Fitting an antibody to a DUF2267 helical protein

How can an antibody hold a surface that mixes greasy helix faces with charged side chains and bare backbone? The nonpolar parts need close-fitting cover, while any polar group that loses its water needs a new partner. That is the problem posed by this site on a DUF2267 domain-containing protein from Methylobacterium. All the structures and binding effects described here come from computation, and none from measurement.

The target sequence is: MSETDPSADRAATIERLSERLSGFVQGIGMSGADAREIIDRVIASDPQAGDGDLMAKARTWMLIALG

The starting antibody Fv is: VH: QVQLQQSGPGLVKPSQTLSLTCGISGDSITTSLAFWNWLRQSPSRGLEWLGRTFYFFEWGNDYAVSMKSRITINPDTSRNQFSLQLNSVTPEDTAVYYCARFRLIRTGGSNERIAVWGRGTLVTVSS VL: QSVLTQPPSASGTPGQRVTISCSGSSSNIGVLGVNWYQQVPGKPPKLLIYYNDKRPSGVSDRFSGSKSGTSASLAISGLQSEDEADYYCEAYDDSIDSYVFGGGTKLTVL

Here is the predicted structure of the unmutated complex.
């Protein structure tokens, strides 16, 4: 396991999740900027979660923001 | 114009199931990303969100964590309505119950959240 | 026992500006922001502000919202007698996986 800068790991996670969620974000009509803000907040809410859990939470929070 | 018409009994005995229905006119319950919500309001607890159902490629449901063990919200596409069932009620479930549609629409170059509420139904839980 | 804290009452005279505060935490207002509702007695709530500062069509531009950290504010300018109502803030709370409401503020127009 490499020792990496936590901010670089977070930026990489944001990029991965944004890419994987792009179809969902487009489908719900959310702007990319709003989506990235929500993804960033999701990562902050559970820094130890894996990508699968973060993806599920991001979709949930995006739908919550819609209504 | 979208309108919501609530129906259901106003008196329910403790331990029974509270059942309410919200009819929809001027919109379809299958409208993508229209969120069909139930809420309630009482003097002692104020406004509370109970849950919602919605269609986005498939049907989804979200329930308040405090309600998950007792609540069911179902769409009925043939009647264009959605229902609330709350099991095992107690007097603390006495409230005015509201259905509401929340939806995000694209207006001009920006998104707009719109909301339509039913008129409310007082449900009293008493022996 | 509301998760979000609002003053129980506020007042103003016609034409004045009034603000109503809403205090929360990083688990609610700090997550996805704040919505505001107006409720005239005997009627259901009406959405005034969503996502901190956005107004639905049909809501007067006399209503505005703002957020700072874990607190939010609703402002009403040019106060009118029909603004007399209860006002509620709402946010999603991630710690309990639910939307939560403030206890409401009764606005009186003197």

H: marks the antibody's heavy chain and L: its light chain, while residues without a prefix belong to the target. Numbering is sequential along each chain and follows no antibody scheme. On the target's helices, F24, I28, I38, W61 and the stretch from L63 to L66 are nonpolar, and D34, E37 and R41 are charged. G29 to S31 form a loop, and G67 ends the sequence shown.

Each round makes one or more swaps in the working design, the best so far, and is judged against it.

In round 1, what happens when H:R52V in CDR-H2 is combined with H:F102Y in CDR-H3?

Result: The predicted effect is negative, and the starting design stays. H:R52 had hydrogen bonds to the backbone of L63 and G67, and H:F102 lay against G67. The variant cannot be placed reliably on the target, so its contacts are unknown. A valine side chain cannot make the arginine's bonds, but either swap could be responsible.

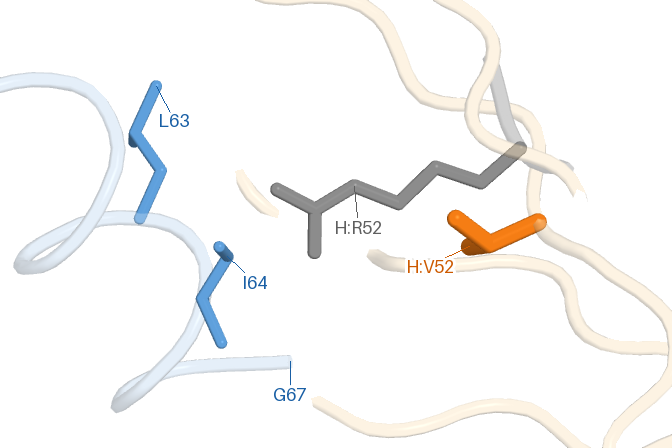
H:R52V near L63, I64 and G67, with the old side chain gray, the new one orange and target residues blue. In every panel, a dashed line is a polar contact in that particular model; the text counts only contacts that most of the models share.

In round 2, how does the light chain respond to L:N52D in CDR-L2 together with L:Y99F in CDR-L3?

Result: Predicted affinity rises, and both swaps enter the working design. L:N52 had no lasting contact, whereas the aspartate forms a salt bridge with R41. L:F99 gives up the tyrosine's hydrogen bond to the I64 backbone but still rests on that residue. Elsewhere, H:N111 gains a hydrogen bond to D34. Pairing opposite charges is a plausible source of the gain, though neither swap is tested alone.

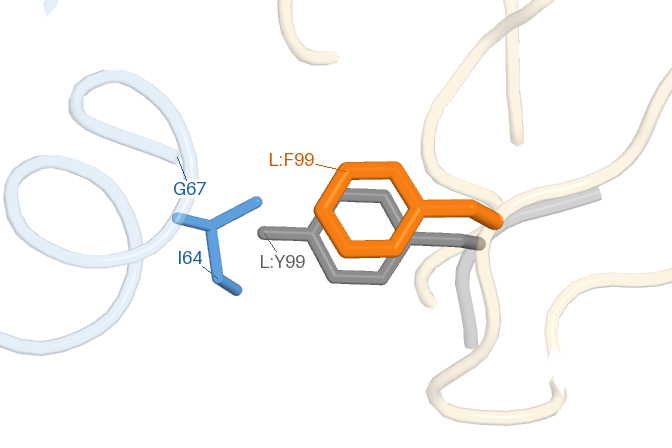
L:Y99F shown with target residues I64 and G67.

In round 3, what does adding a hydroxyl through H:F35Y do in CDR-H1?

Result: The modelled interface deteriorates sharply. The tyrosine keeps the phenylalanine's contacts with L66 and G67, and adds both packing against L63 and a hydrogen bond to its backbone. Its neighbours rearrange, however: H:L33 leaves L66, H:F56 moves from I28 to L66, and H:F57 meets I28. Making room for the hydroxyl may cost more than the new bond returns.

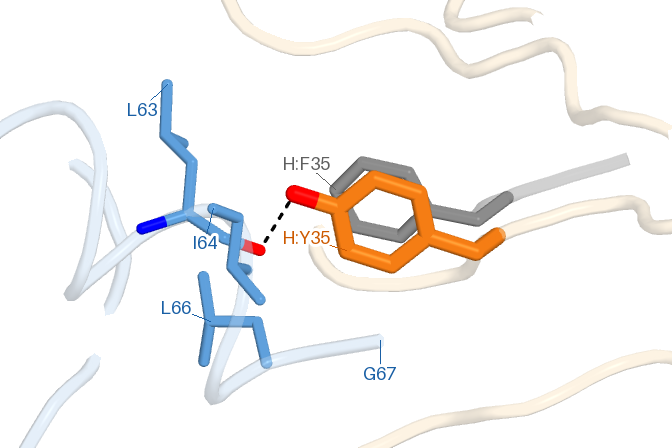
H:F35Y shown with L63, I64, L66 and G67.

In round 4, how does CDR-H3 take the smaller side chain of H:F102V?

Result: The swap is predicted to be harmless but brings no clear gain, so it is not kept. Valine touches G67 as phenylalanine did, suggesting that this contact needs no aromatic ring. The bond from H:N111 to D34 disappears at no evident cost.

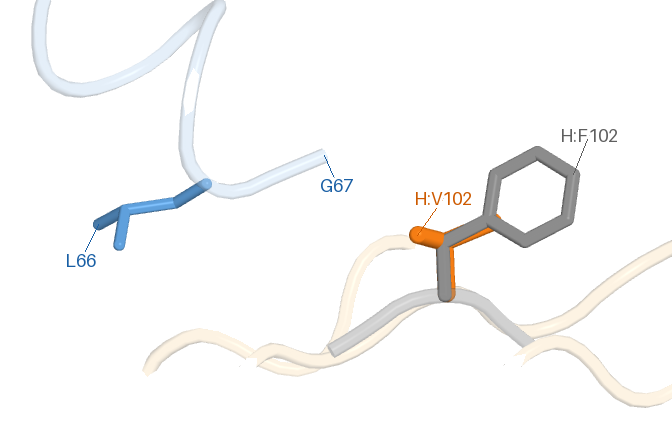
H:F102V shown with L66 and G67.

In round 5, what comes of trading charge for a ring with H:R52F in CDR-H2?

Result: This variant comes out behind in the prediction. The arginine's hydrogen bond to the G67 backbone is lost, and phenylalanine only grazes that residue. H:R113 picks up a bond to the same backbone, while H:N111 loses its bond to D34. Neither this ring nor the valine of round 1 can donate a side-chain hydrogen bond, so the position probably benefits from a donor.

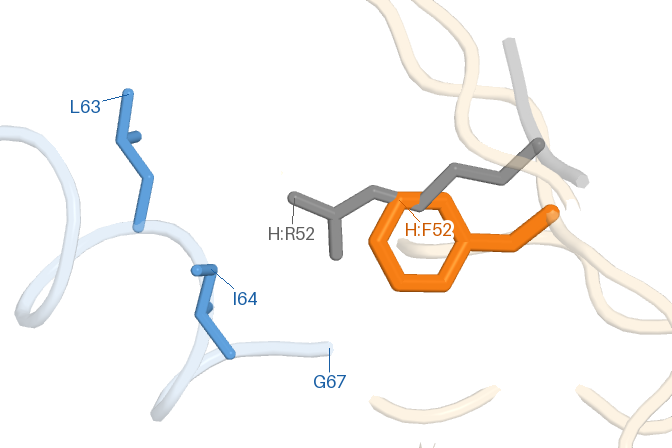
H:R52F shown with L63, I64 and G67.

In round 6, what follows from L:Y92L, an aromatic-to-aliphatic swap in CDR-L3?

Result: The predicted effect is strongly negative. The tyrosine lay against I64, and with leucine there is no dependable model of the complex. The broad ring may cover I64 or brace its own loop in a way that a branched side chain cannot.

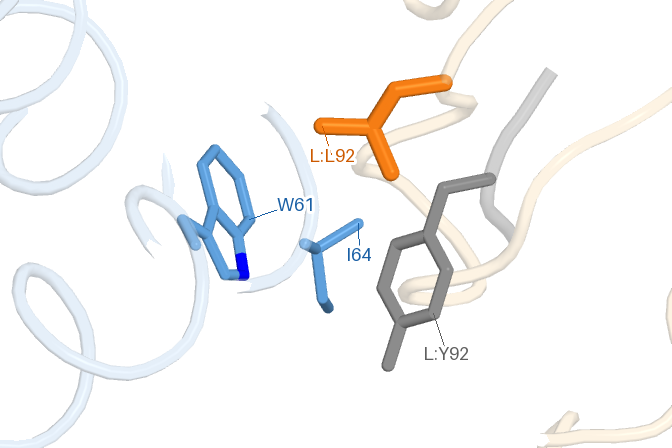
L:Y92L shown with W61 and I64.

In round 7, what does adding a hydroxyl through H:F56Y do in CDR-H2?

Result: The modelled interface improves, and H:Y56 is carried forward. Phenylalanine touched F24 and I28, while tyrosine retains I28 and makes no hydrogen bond to the target. Over in CDR-H3, H:N111 exchanges its bond to D34 for bonds to the backbone of G29 and S31. The benefit may therefore be indirect, since the contacts of the new ring do not explain it.

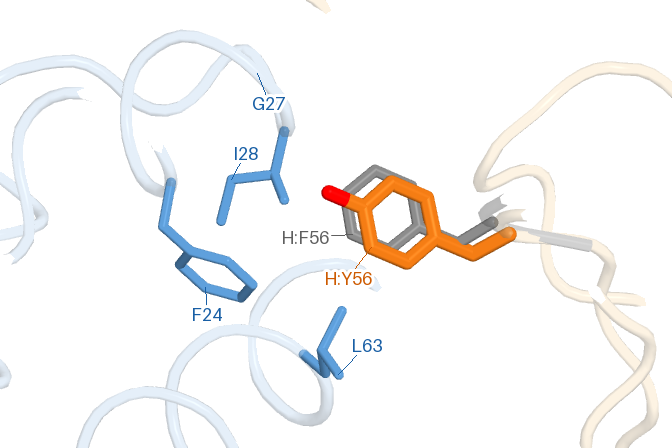
H:F56Y shown with F24, G27, I28 and L63.

In round 8, what happens when H:G109D puts a negative charge into CDR-H3?

Result: Predicted affinity is essentially unchanged, and the glycine stays. Both residues merely brush S31. The position seems to lie at the edge of the interface, where the carboxylate can remain in water.

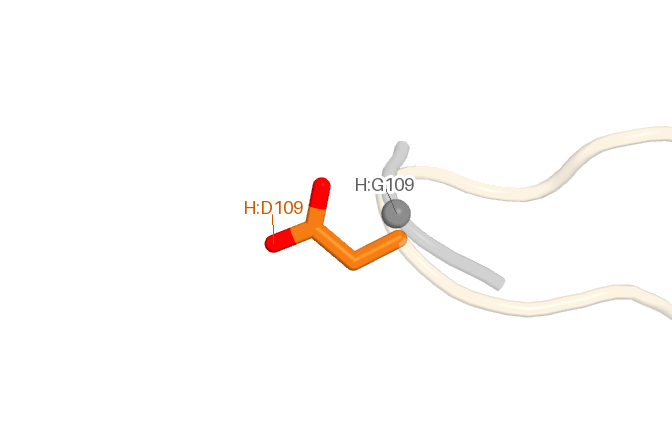
H:G109D, with no target residue close enough to be drawn.

In round 9, how does H:N111T, one polar residue for another in CDR-H3, fare?

Result: The swap is predicted to be harmful. Asparagine lay against M30 and formed hydrogen bonds with the G29 backbone and with both the backbone and side chain of S31. Threonine bonds to D34 instead, and the backbone-to-backbone bond between H:L104 and L66 is also lost. An amide, with its separate donor and acceptor groups, appears to suit this target loop better than a short hydroxyl side chain.

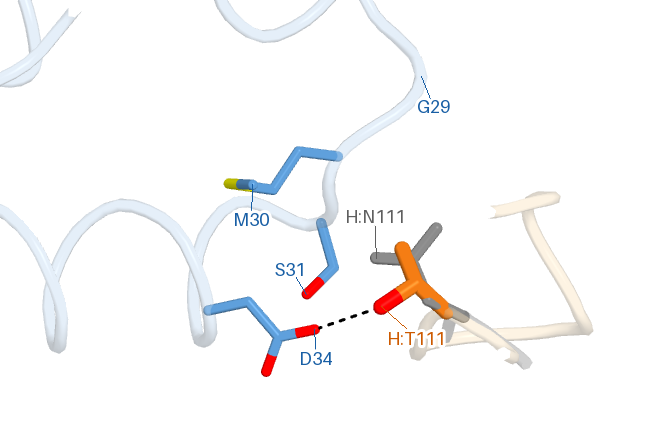
H:N111T shown with G29, M30, S31 and D34.

In round 10, what is the effect of a larger side chain in CDR-H1, from H:L33Y?

Result: Predicted affinity falls steeply. Leucine spanned I28 and L66, whereas tyrosine lies along G27, I28 and G29 and lets go of L66. H:R52 gains packing with G67 and H:Y56 with F24, but H:L104 loses its backbone bond to L66. The ring probably fits poorly where leucine sat, and the added contacts do not compensate.

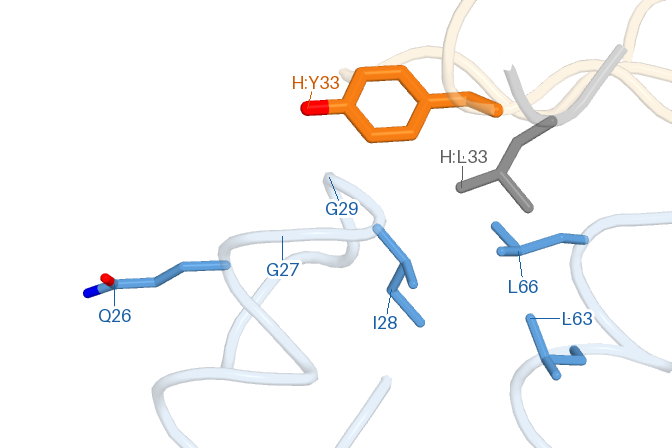
H:L33Y shown with Q26, G27, I28, G29, L63 and L66.

In round 11, what happens when L:G30L gives a CDR-L1 glycine a side chain?

Result: The swap comes out ahead in the prediction and joins the working design. Like the glycine, the leucine makes only glancing contact with R41. The new interaction is elsewhere, a salt bridge from L:K54 to E37. Replacing flexible glycine may settle the light chain's loops, but the direct contacts offer no explanation.

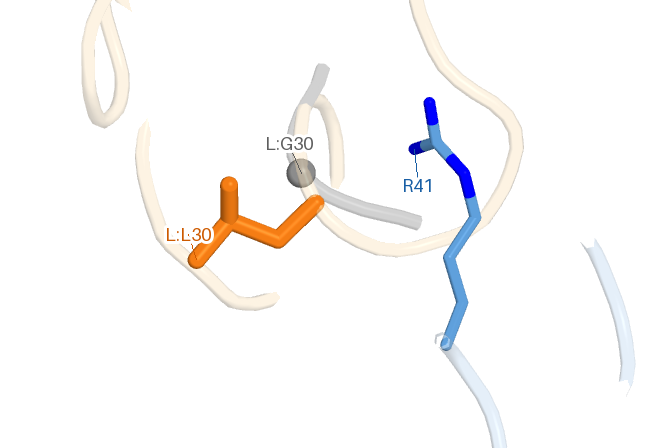
L:G30L shown with R41.

In round 12, how do two leucines fare, H:Y56L in CDR-H2 and H:F102L in CDR-H3?

Result: The predicted effect is negative. H:Y56 had been touching I28 and L63, and leucine reaches only L63. H:L102 preserves the contact with G67, while H:L33 loses L66. Since valine was tolerated at H:102, suspicion falls on the missing ring at H:56, although this pair cannot prove it.

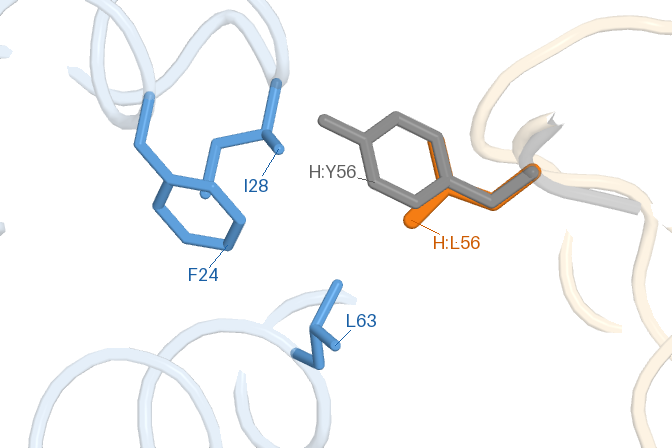
H:Y56L shown with F24, I28 and L63.

In round 13, what results from H:F35S in CDR-H1 alongside L:F99L in CDR-L3?

Result: The modelled interface deteriorates badly. Serine still touches G67 and forms a hydrogen bond to its backbone, but gives up the phenylalanine's contact with L66, which H:L33 also loses. L:F99 rested on I64, while the leucine finds no consistent partner. Both swaps strip nonpolar cover from the target's last helix, a likely cost that cannot be divided between them.

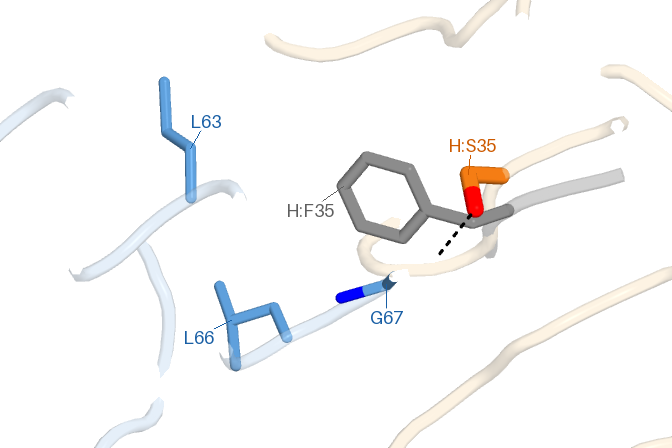
H:F35S shown with L63, L66 and G67.

In round 14, what about H:F35Q in CDR-H1 combined with H:N111L in CDR-H3?

Result: The pair is predicted to be very harmful, and no trustworthy binding arrangement emerges. A polar amide replaces the ring that met L66 and G67, and a nonpolar side chain replaces the amide that bonded to G29 and S31. Each looks mismatched to its patch of the target, but their separate effects are unknown.

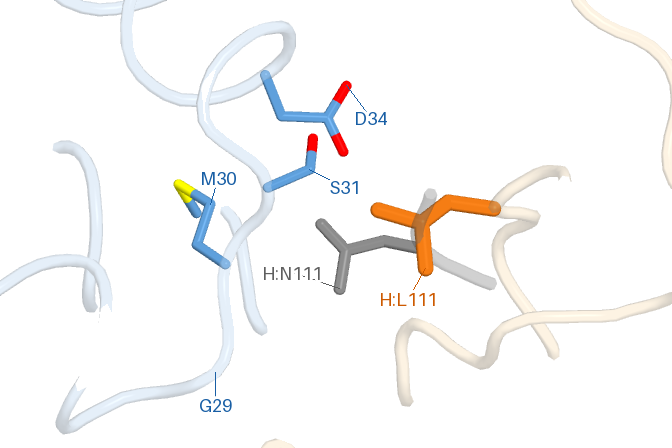
H:N111L shown with G29, M30, S31 and D34.

In round 15, what do two tryptophans do, H:R103W in CDR-H3 and L:V31W in CDR-L1?

Result: The variant comes out far behind in the prediction. H:R103 only skimmed L66, and its replacement has no stable contact. L:W31 keeps the valine's contact with W61, spreads onto R41 and A44, and bonds to R41 through its own backbone. Meanwhile, H:L104 loses its backbone bond to L66, L:K54 its salt bridge to E37, and L:D94 its hydrogen bond to W61. The bulk of either ring or both may disturb these polar pairings.

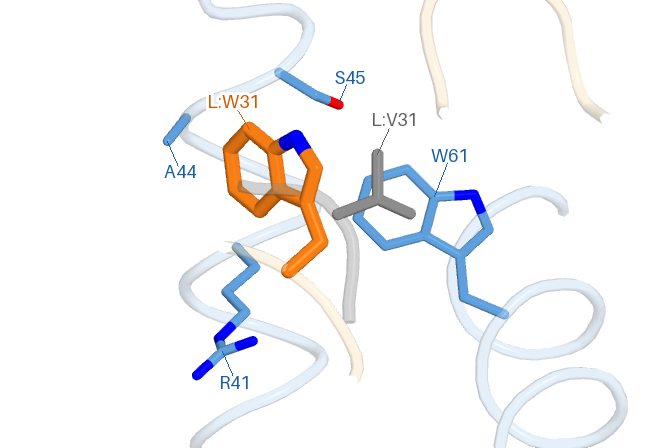
L:V31W shown with R41, A44, S45 and W61.

In round 16, how does H:L33F in CDR-H1 perform together with L:L30K in CDR-L1?

Result: Predicted affinity falls. Phenylalanine retains the leucine's contacts with I28 and L66 and adds G27, and the lysine, like the leucine before it, hardly meets R41. These contacts do not account for the decline. A ring may crowd H:33, as suspected for tyrosine, or the lysine's positive charge may be unwelcome near R41.

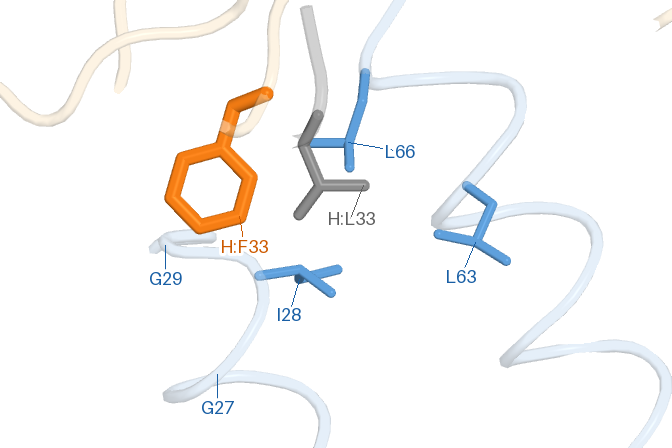
H:L33F shown with G27, I28, G29, L63 and L66.

In round 17, what happens when L:D94N removes a charge from CDR-L3?

Result: The swap is predicted to be harmful. Aspartate lay against W61 and formed a hydrogen bond with it, whereas asparagine is left with only a faint contact. The two are similar in shape, so the carboxylate is probably the better acceptor for the tryptophan's ring NH.

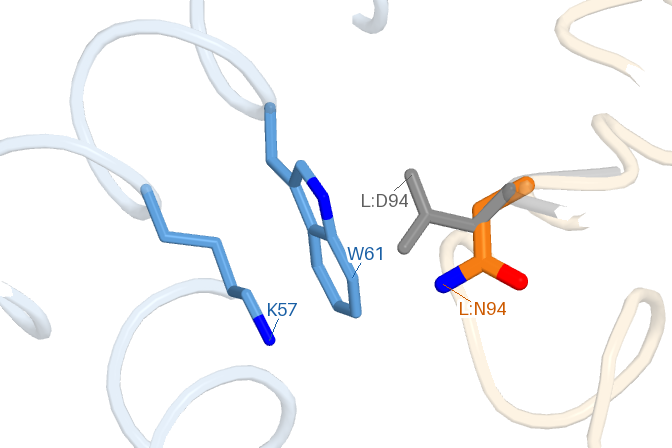
L:D94N shown with K57 and W61.

The best design overall is the working design from round 11, carrying H:F56Y, L:G30L, L:N52D and L:Y99F. It comes out far ahead of the start in the prediction, and its interface is modelled with confidence.

Its sequence is: VH: QVQLQQSGPGLVKPSQTLSLTCGISGDSITTSLAFWNWLRQSPSRGLEWLGRTFYYFEWGNDYAVSMKSRITINPDTSRNQFSLQLNSVTPEDTAVYYCARFRLIRTGGSNERIAVWGRGTLVTVSS VL: QSVLTQPPSASGTPGQRVTISCSGSSSNILVLGVNWYQQVPGKPPKLLIYYDDKRPSGVSDRFSGSKSGTSASLAISGLQSEDEADYYCEAYDDSIDSFVFGGGTKLTVL

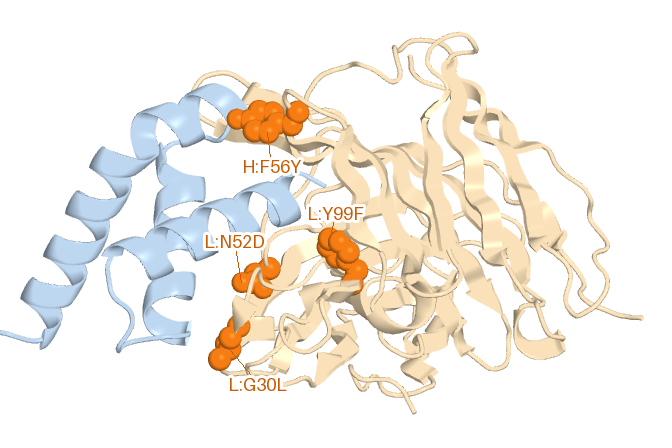
The whole final complex, with the target pale blue, the binder pale orange and side chains that differ from the start as orange spheres.

So what does this target want from a binder? The predictions favor well-fitted nonpolar cover for I28 and the last helix: leucine at H:33 spanning I28 and L66, phenylalanine at H:35 against L66 and G67, tyrosine at H:56 over I28 and L63, and the rings of L:Y92 and L:F99 on I64. L:V31 and L:L32 extend this cover around W61.

Around that core, they favor specific polar partners: arginine at H:52 for the G67 backbone, asparagine at H:111 for the G29 to S31 loop, and aspartate at L:94 for W61. The best model also pairs L:D52 with R41 and L:K54 with E37, and keeps the backbone bond from H:L104 to L66. Leucine is preferred to glycine at L:30, while H:102 tolerates valine and H:109 aspartate.

The predictions argue against tyrosine at H:33 or H:35, leucine at L:92, and removing the donor at H:52 or the charge at L:94. Shrinking the other core rings or adding tryptophans also looks risky, though those swaps were only tried in pairs. Above all, the models give little reward for a new contact that displaces ones already in place.